Mutations at the interface between a nanobody and a bacterial glutathione peroxidase

The starting design is a 120-residue nanobody that rests all three of its complementarity-determining regions (CDRs) on a surface of loops and helices in its target, a bacterial glutathione peroxidase. All structures and binding effects described here are predicted by computation, and none has been measured.

Target sequence: MKKLLYLLILLSSTAMAQGSFYDFKMASIDGETIDFSKYKGQKVLIVNTASECGYTPQYEDLQALHEQFGGKVTVLGFPANNFGGQEPGSNLQIAQFCKKNYGVSFQLFEKIDVVGKNTAPLYTWLEKQTGKAPTWNFCKYLIDENGKVVQFFPSAVNPMDEQVTGLL

Starting nanobody sequence: QVQLVESGGGLVQAGGSLRLSCAASGFTVSIANMAWFRRAPGKEREFVAYIGALGGRTEYTDSVKGRFTISRDHAKNTVSLQMNSLRPEDTAVYYCAKVLGYPDGDEYYWGQGTRVTVSA

Computed backbone of the complex, before any changes:
Amino acid sequence: MKKLLYLLILLSSTAMAQGSFYDFKMASIDGETIDFSKYKGQKVLIVNTASECGYTPQYEDLQALHEQFGGKVTVLGFPANNFGGQEPGSNLQIAQFCKKNYGVSFQLFEKIDVVGKNTAPLYTWLEKQTGKAPTWNFCKYLIDENGKVVQFFPSAVNPMDEQVTGLL
Amino acid sequence: QVQLVESGGGLVQAGGSLRLSCAASGFTVSIANMAWFRRAPGKEREFVAYIGALGGRTEYTDSVKGRFTISRDHAKNTVSLQMNSLRPEDTAVYYCAKVLGYPDGDEYYWGQGTRVTVSA
């Protein structure tokens, strides 16, 4: 009886550990582990970012989204150097740049790969869910309150565009 | 209302030096991607030097490496090109640019240019 109950608990634990948005754990840009289970019940906007891109001014609009829609969406920024070499700096340099120049107060993560051989597991999962990988800096994925990916937005779609805000 | 105004061009003998300056308004130079280009008589505009927003990394075309230095001054909101060991081949109109990298190619905001003439 004890062995059967222990086995059922183990099988339940392993089955629940697979394949959901809320199972991810990732390092913040400051080096702290962020458990994505904290985003349960929230809409989440995932954005791959860069500091030397023509779309870098979208940080202002992402910050505006964070400030004006903070009760309806959580913004997560993922610096990546995969497009044009436009994120060449360290995590510290990136964090300082974003804070000083755009007043960023939404969550930034450590620099990762979002395409190619070394793509972070989150971005492999996002592509699997949507059939779409990022094509440039400032691509966006909207996650609903149940952890389902409901929309991909290419770089040119501004975070404050009706296409985005109309889904919040 | 991005504006770029170059200065410091002129006539100089081969082996001499010039310092070009680019005064910027409508944006902050120290957080922008900035470049110098040049157009020699009868040629297309060509890349000379670059300084990036993040970390201030620099790039140079091969023909000017070791002779030219790009820099910026946050307090004056300027970008500069120090040109040493000038050659007649460096004769061109020099343009300051703000560089915007997009998926289908770079876009630029250009200054009016400053003429550099290097005599033999």

Numbering is sequential along each chain and follows no antibody scheme. Target Glu52 meets binder Asn33 in CDR1 and binder Tyr50, Ala53, Leu54 and Arg57 in CDR2. Binder Ile31 lies against target Phe97 and Asn101, while CDR3 touches target Gly54, Tyr55 and Trp136. Each candidate is made from the running best and compared with it, and its mutations are kept only if it ranks better.

The first candidate, Gly101Pro, changes a CDR3 glycine whose backbone hydrogen bonds to that of target Gly54. It ranks better and becomes the running best. Proline keeps the bond and adds contact with target Cys53 and Gln86, so its ring probably fills unused space, and it may also stiffen the loop.

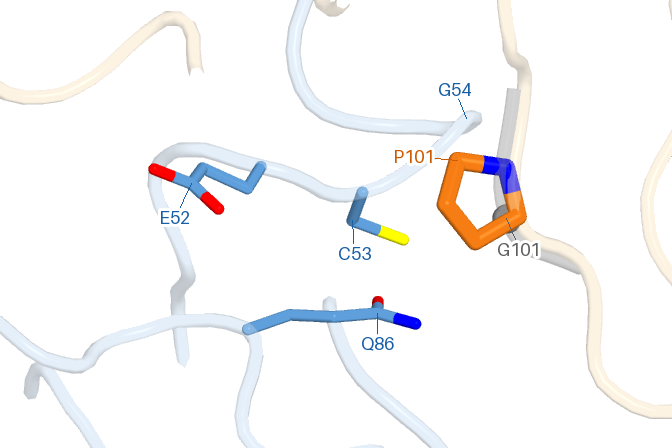
Gly101Pro is shown with the old residue in gray, the new one in orange, and target Glu52, Cys53, Gly54 and Gln86 in blue. Each close-up shows one of several predicted models, with close polar atoms joined by dashes; only those that persist from model to model count as bonds in the text.

Tyr102Pro replaces the neighboring binder tyrosine, which rests on target Gly54 and Tyr55. The calculation strongly disfavors it. No reliable pose emerges, perhaps because proline both removes the aromatic surface and constrains the backbone.

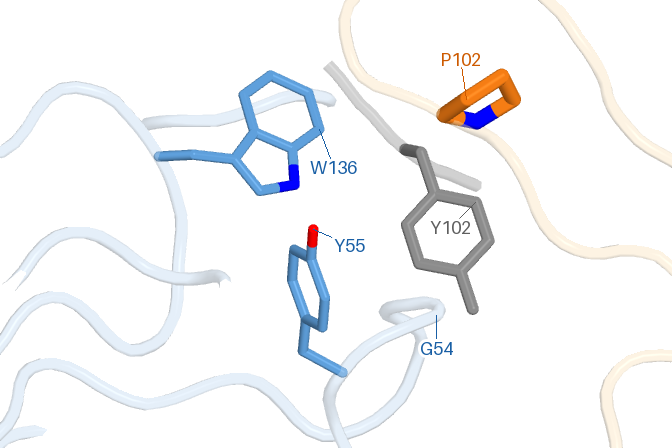
Tyr102Pro is overlaid on the earlier design's pose, beside target Gly54, Tyr55 and Trp136.

In Ile31Thr+Pro101Leu, the outgoing isoleucine touches target Asn101, and the proline meets target Cys53, Gly54 and Gln86. The ranking is essentially unchanged, so neither mutation is kept. Threonine reaches target Asn101 and Tyr102, and binder Ser30 gains a hydrogen bond to that asparagine. Leucine holds target Gly54 and Gln86 but loses Cys53. These changes may offset one another, or each may matter little.

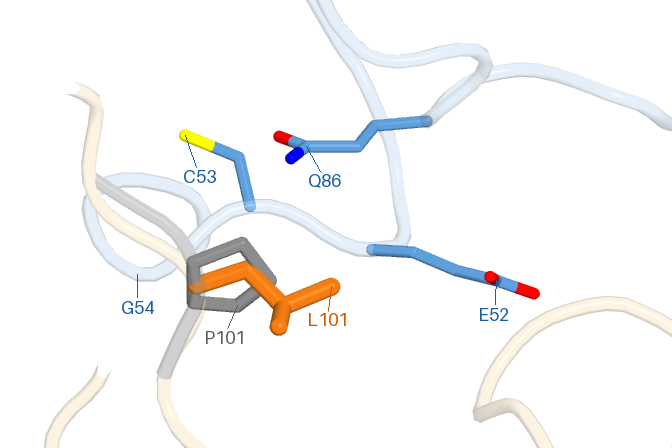
Pro101Leu is shown with target Glu52, Cys53, Gly54 and Gln86.

Ala53Lys+Arg57Ile alters two CDR2 residues, an alanine against target Phe97 and an arginine that forms a salt bridge with target Glu52 and leans on Pro88. The pair is predicted to bind far worse and cannot be placed with confidence. Isoleucine cannot pair with a carboxylate, and lysine may be too long for the alanine's site, but their effects are not separated.

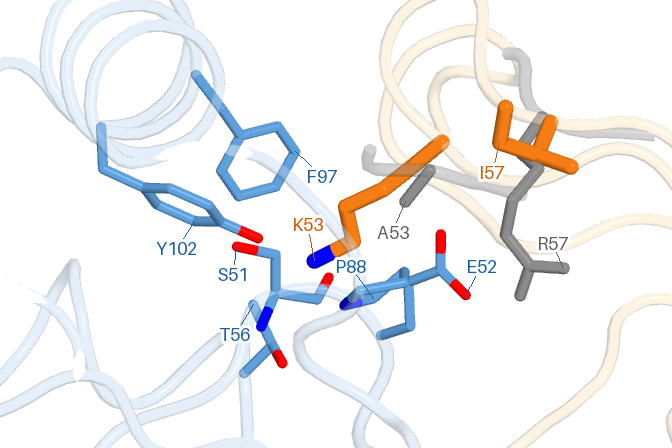
Ala53Lys+Arg57Ile is superimposed on the earlier pose, near target Glu52, Pro88 and Phe97.

Tyr50Lys+Ala53Tyr+Leu54Val+Arg57Met changes the same positions along with the tyrosine that hydrogen bonds to target Glu52 and the leucine nestled among target Ser51, Pro88, Ile94 and Phe97. This candidate ranks far worse. With no dependable pose, one can only suggest that removing established partners of Glu52 while reshaping the hydrophobic contact unseats CDR2.

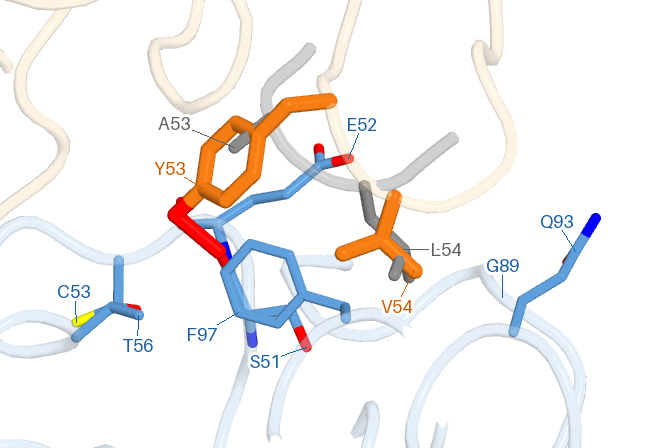
Ala53Tyr and Leu54Val appear with target Ser51, Glu52, Gln93 and Phe97.

Ile31Asn+Leu54His+Arg57Phe+Leu100Tyr spans all three CDRs, replacing residues that touch, respectively, target Asn101, the patch around Ile94, Glu52 and Gly54. It is heavily disfavored by the calculation, and its placement is uncertain. A polar ring on a largely hydrophobic patch and the loss of the salt bridge are both plausible causes.

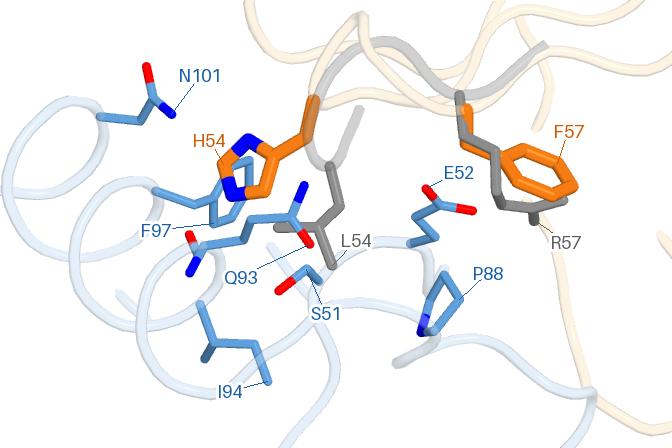
Leu54His and Arg57Phe are laid over the earlier pose, among target Glu52, Pro88, Ile94 and Phe97.

Ser30Arg+Ile31Thr acts on CDR1, where the serine has no lasting target contact and the isoleucine touches target Asn101. Predicted to bind better, it joins Gly101Pro in the running best. Arginine lies along target Lys100 and Asn101, and threonine contacts target Phe97, Asn101 and Tyr102. The added packing apparently outweighs having a positive charge near the lysine, although neither mutation is tested alone.

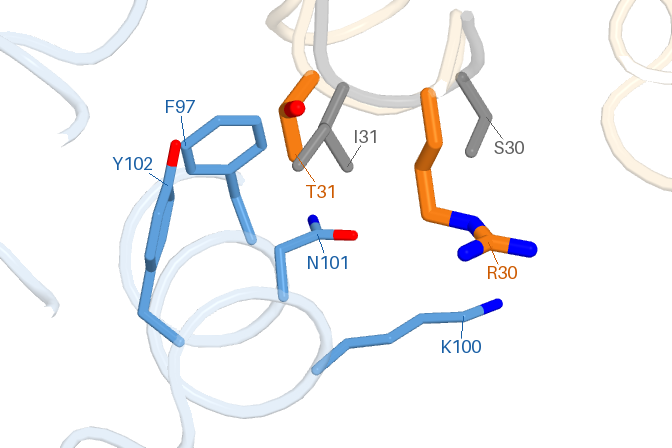
Ser30Arg+Ile31Thr faces target Phe97, Lys100, Asn101 and Tyr102.

Next comes Leu54Ile+Gly55Ala+Arg57His+Pro101Leu. Beforehand, the leucine covers the patch around target Ile94, the glycine grazes target Gln93, the arginine pairs with target Glu52, and the proline meets target Cys53, Gly54 and Gln86. The calculation favors the combination, and all four mutations are carried forward. Isoleucine retains most of the patch, the alanine backbone hydrogen bonds to Gln93, and histidine hydrogen bonds to Glu52 while lying against it and Pro88. Binder Leu101 keeps the backbone bond to Gly54, though binder Leu100 loses touch with that residue. A closer fit of CDR2 may explain the gain, but no single mutation can be credited.

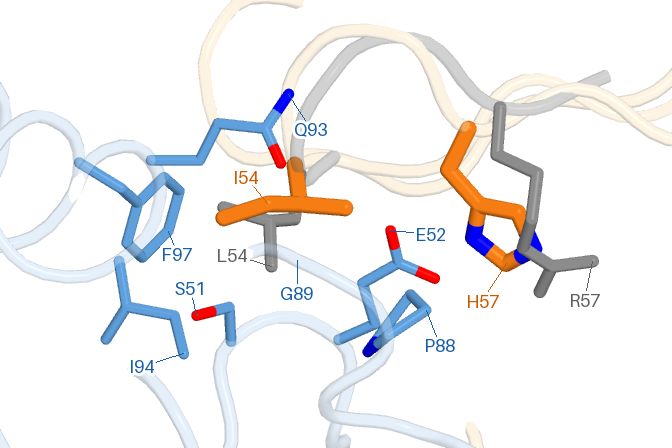
Leu54Ile and Arg57His are drawn with target Glu52, Pro88, Gln93, Ile94 and Phe97.

Tyr102His substitutes a smaller ring for the binder tyrosine on target Gly54 and Tyr55. It ranks far worse. Histidine reaches only Gly54, and binder Thr31 also loses the target's own Tyr102. Together with the proline result, this suggests that the position needs a ring large enough to meet Tyr55.

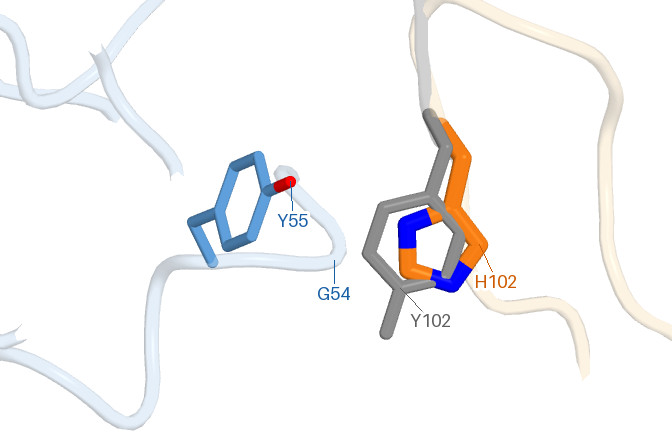
Tyr102His is shown beside target Gly54 and Tyr55.

Arg30Tyr+Ala53Glu replaces the arginine on target Asn101 and the alanine that touches target Phe97 and bonds through its backbone to Glu52. Predicted binding is much worse. Tyrosine only brushes Asn101, while glutamate keeps the alanine's contacts. Binder Thr31 loses target Tyr102, and binder Ile54 loses target Pro88. An added negative charge near Glu52 may compound the looser packing.

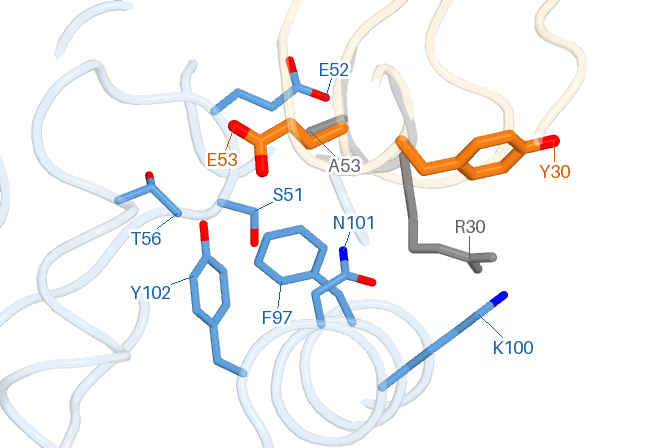
Arg30Tyr+Ala53Glu appears with target Glu52, Phe97, Lys100 and Asn101.

Arg30Leu changes only the arginine, which rests on target Asn101 close to the like charge of Lys100. The calculation disfavors this candidate. Leucine scarcely reaches Asn101, and binder Thr31 again loses target Tyr102. Arginine's reach thus seems to be worth more than relief from charge repulsion.

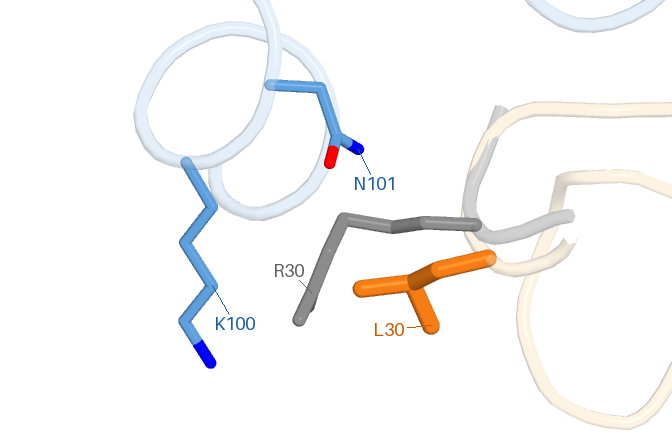
Arg30Leu is drawn next to target Lys100 and Asn101.

Tyr50His+Ile54Lys exchanges a hydrogen bond partner of target Glu52 and the isoleucine among target Pro88, Ile94 and Phe97. It ranks far worse, with no trustworthy pose. Histidine may be too short to replace the tyrosine hydroxyl, and burying lysine in that patch would probably be costly.

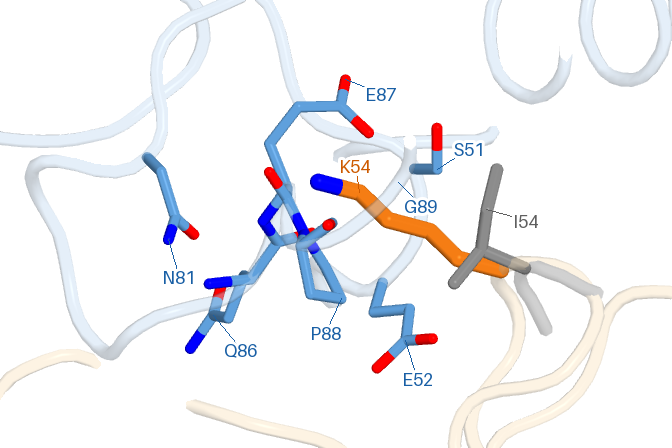
Ile54Lys is overlaid on the earlier pose, with target Ser51, Glu52, Gln86 and Pro88.

Arg30Leu+Tyr50Thr replaces the arginine on target Asn101 and the tyrosine bonded to target Glu52. The pair is strongly disfavored, and the complex is poorly defined. Since Arg30Leu alone costs less, the further drop points to position 50, where threonine probably cannot reach the glutamate.

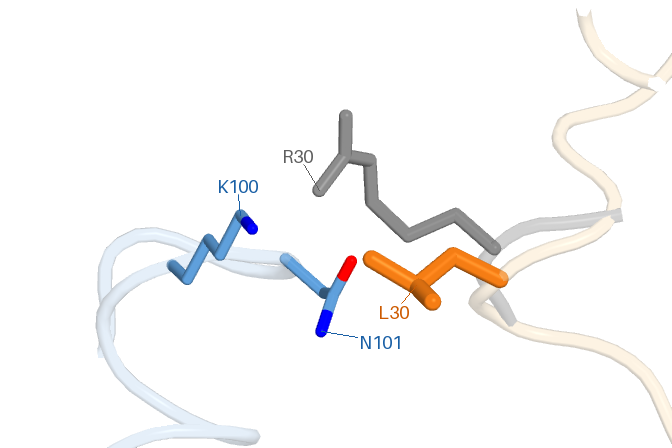
The Arg30Leu mutation of this pair is shown with target Lys100 and Asn101.

In Ile54Gly+Leu101Met, the outgoing isoleucine fills the patch around target Ile94, and the leucine meets target Gly54 and Gln86. This candidate is predicted to bind far worse. Glycine only grazes target Ser51 and Phe97, and binder Ala53 loses its hold on target Glu52 and Phe97. Methionine preserves the leucine's contacts and adds Glu52, while binder Pro103 gains target Tyr55, so the emptied patch is the likelier cause.

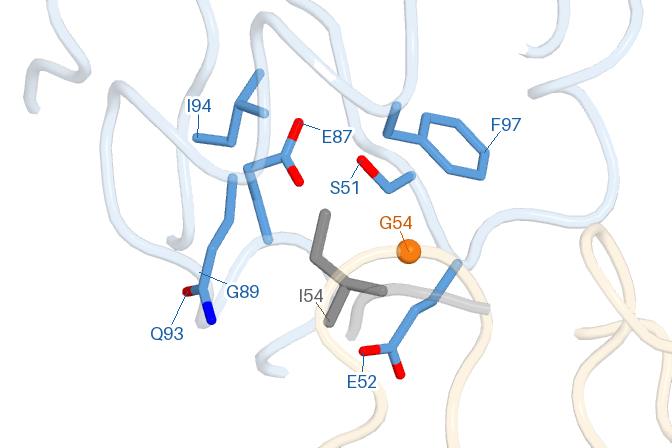
Ile54Gly is shown among target Ser51, Glu52, Gln93, Ile94 and Phe97.

Tyr50Lys+Gly52Phe alters the tyrosine bonded to target Glu52 and a binder glycine that just brushes the same residue. It ranks far worse and yields no settled pose. Lysine could in principle pair with the glutamate, but it may lack the tyrosine's geometry, and phenylalanine may crowd the site.

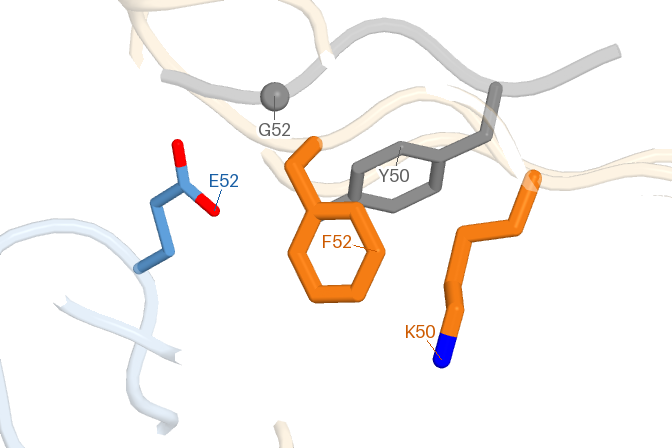
Tyr50Lys+Gly52Phe is drawn around target Glu52.

His57Lys replaces the histidine that hydrogen bonds to target Glu52 and lies against Pro88. The calculation disfavors it by a wide margin. Lysine makes neither contact and merely skims target Gly85, while binder Ala53 loses target Phe97. Both histidine and the earlier arginine engage Glu52 and Pro88, suggesting that a flat hydrogen bond donor matters more here than positive charge alone.

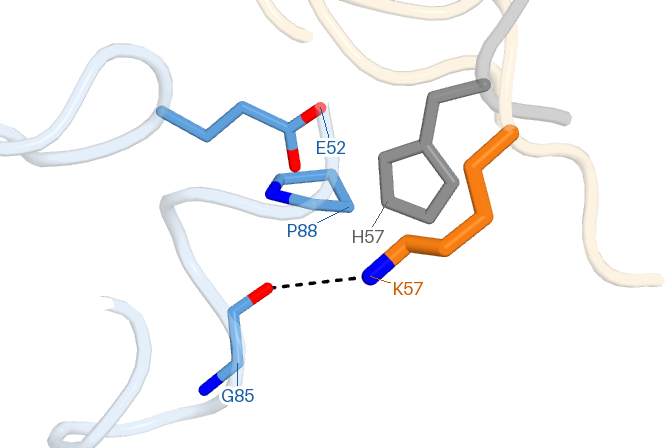
His57Lys appears with target Glu52, Gly85 and Pro88.

Arg30Ser+Thr31Ile+Ala53Ser+His57Arg restores three starting residues and adds a hydroxyl at position 53. The outgoing CDR1 pair covers target Phe97, Asn101 and Tyr102, and the alanine and histidine both bond to target Glu52. The result ranks far worse. Binder Arg57 recovers its salt bridge, but positions 30 and 31 now reach only Asn101, and binder Ser53 bonds to the backbone of target Ser51 in place of Glu52. Reduced CDR1 packing may account for part of the loss.

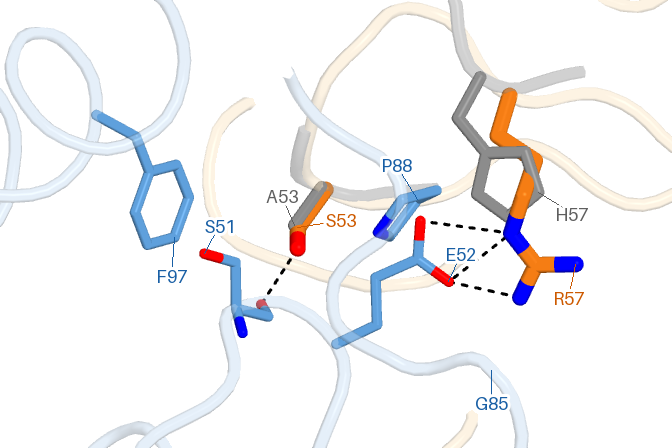
Ala53Ser and His57Arg are shown with target Ser51, Glu52, Pro88 and Phe97.

Ala53Ser+Ile54Leu changes adjacent residues that both touch target Phe97 and bond through their backbones to Glu52. It is predicted to bind worse. Serine adds a hydrogen bond to the backbone of target Ser51, leucine trades target Ile94 for Gly89, and binder Thr31 loses target Tyr102. The lost packing may outweigh the new bond, though the contacts do not show which mutation is responsible.

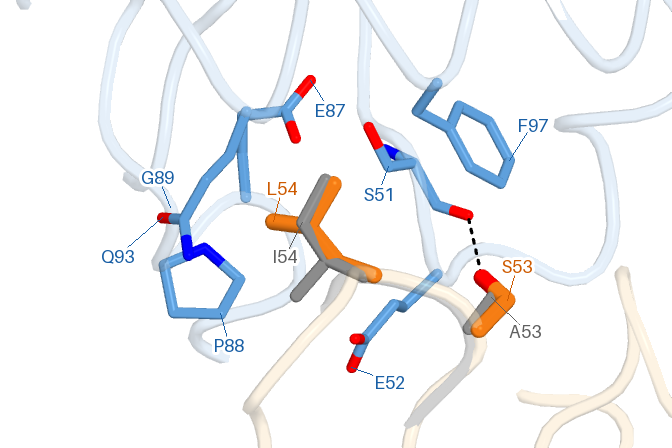
Ala53Ser+Ile54Leu is drawn with target Ser51, Glu52, Gly89 and Phe97.

The best design overall is therefore Ser30Arg+Ile31Thr+Leu54Ile+Gly55Ala+Arg57His+Gly101Leu. It ranks far better than the starting design, and its interface is predicted with confidence.

Final nanobody sequence: QVQLVESGGGLVQAGGSLRLSCAASGFTVRTANMAWFRRAPGKEREFVAYIGAIAGHTEYTDSVKGRFTISRDHAKNTVSLQMNSLRPEDTAVYYCAKVLLYPDGDEYYWGQGTRVTVSA

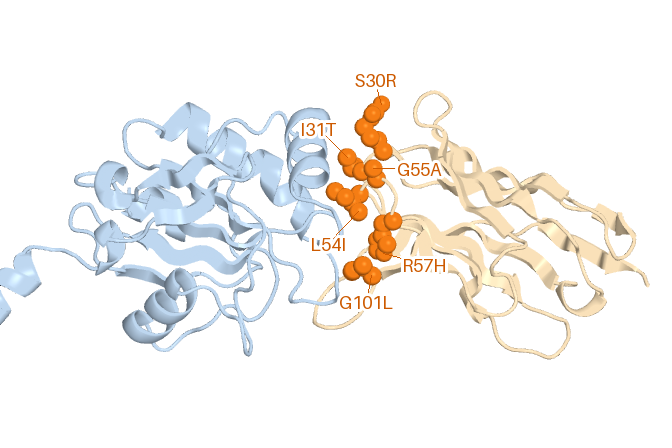
The whole final complex is shown with the target in pale blue, the binder in pale orange, and the side chains that differ from the start as orange spheres.

The predictions favor a binder that surrounds target Glu52 with hydrogen bonds and fills the adjoining patch formed by Pro88, Ile94 and Phe97. Binder Asn33, Tyr50 and His57 supply those bonds, together with the backbone of residues 53 and 54. Position 54 suits a branched hydrophobic side chain such as isoleucine, flanked by alanines that meet target Phe97 and Gln93. In CDR1, the favored pairing is a long arginine at 30 and a threonine at 31, set against the helix bearing target Asn101. In CDR3, proline or leucine at 101 preserves the backbone bond to target Gly54 and reaches Gln86, binder Tyr102 covers target Tyr55, and binder Pro103 rests on target Trp136, though neither Pro103 nor Asn33 is ever varied.

The predictions disfavor replacing binder Tyr102 with histidine or proline, His57 with lysine, or Arg30 with leucine. On the less direct evidence of combined mutations, they also argue against removing Tyr50, putting glycine or a polar residue at 54, and enlarging 52 or 53. Shape and reach appear to count for more on this surface than complementary charge alone.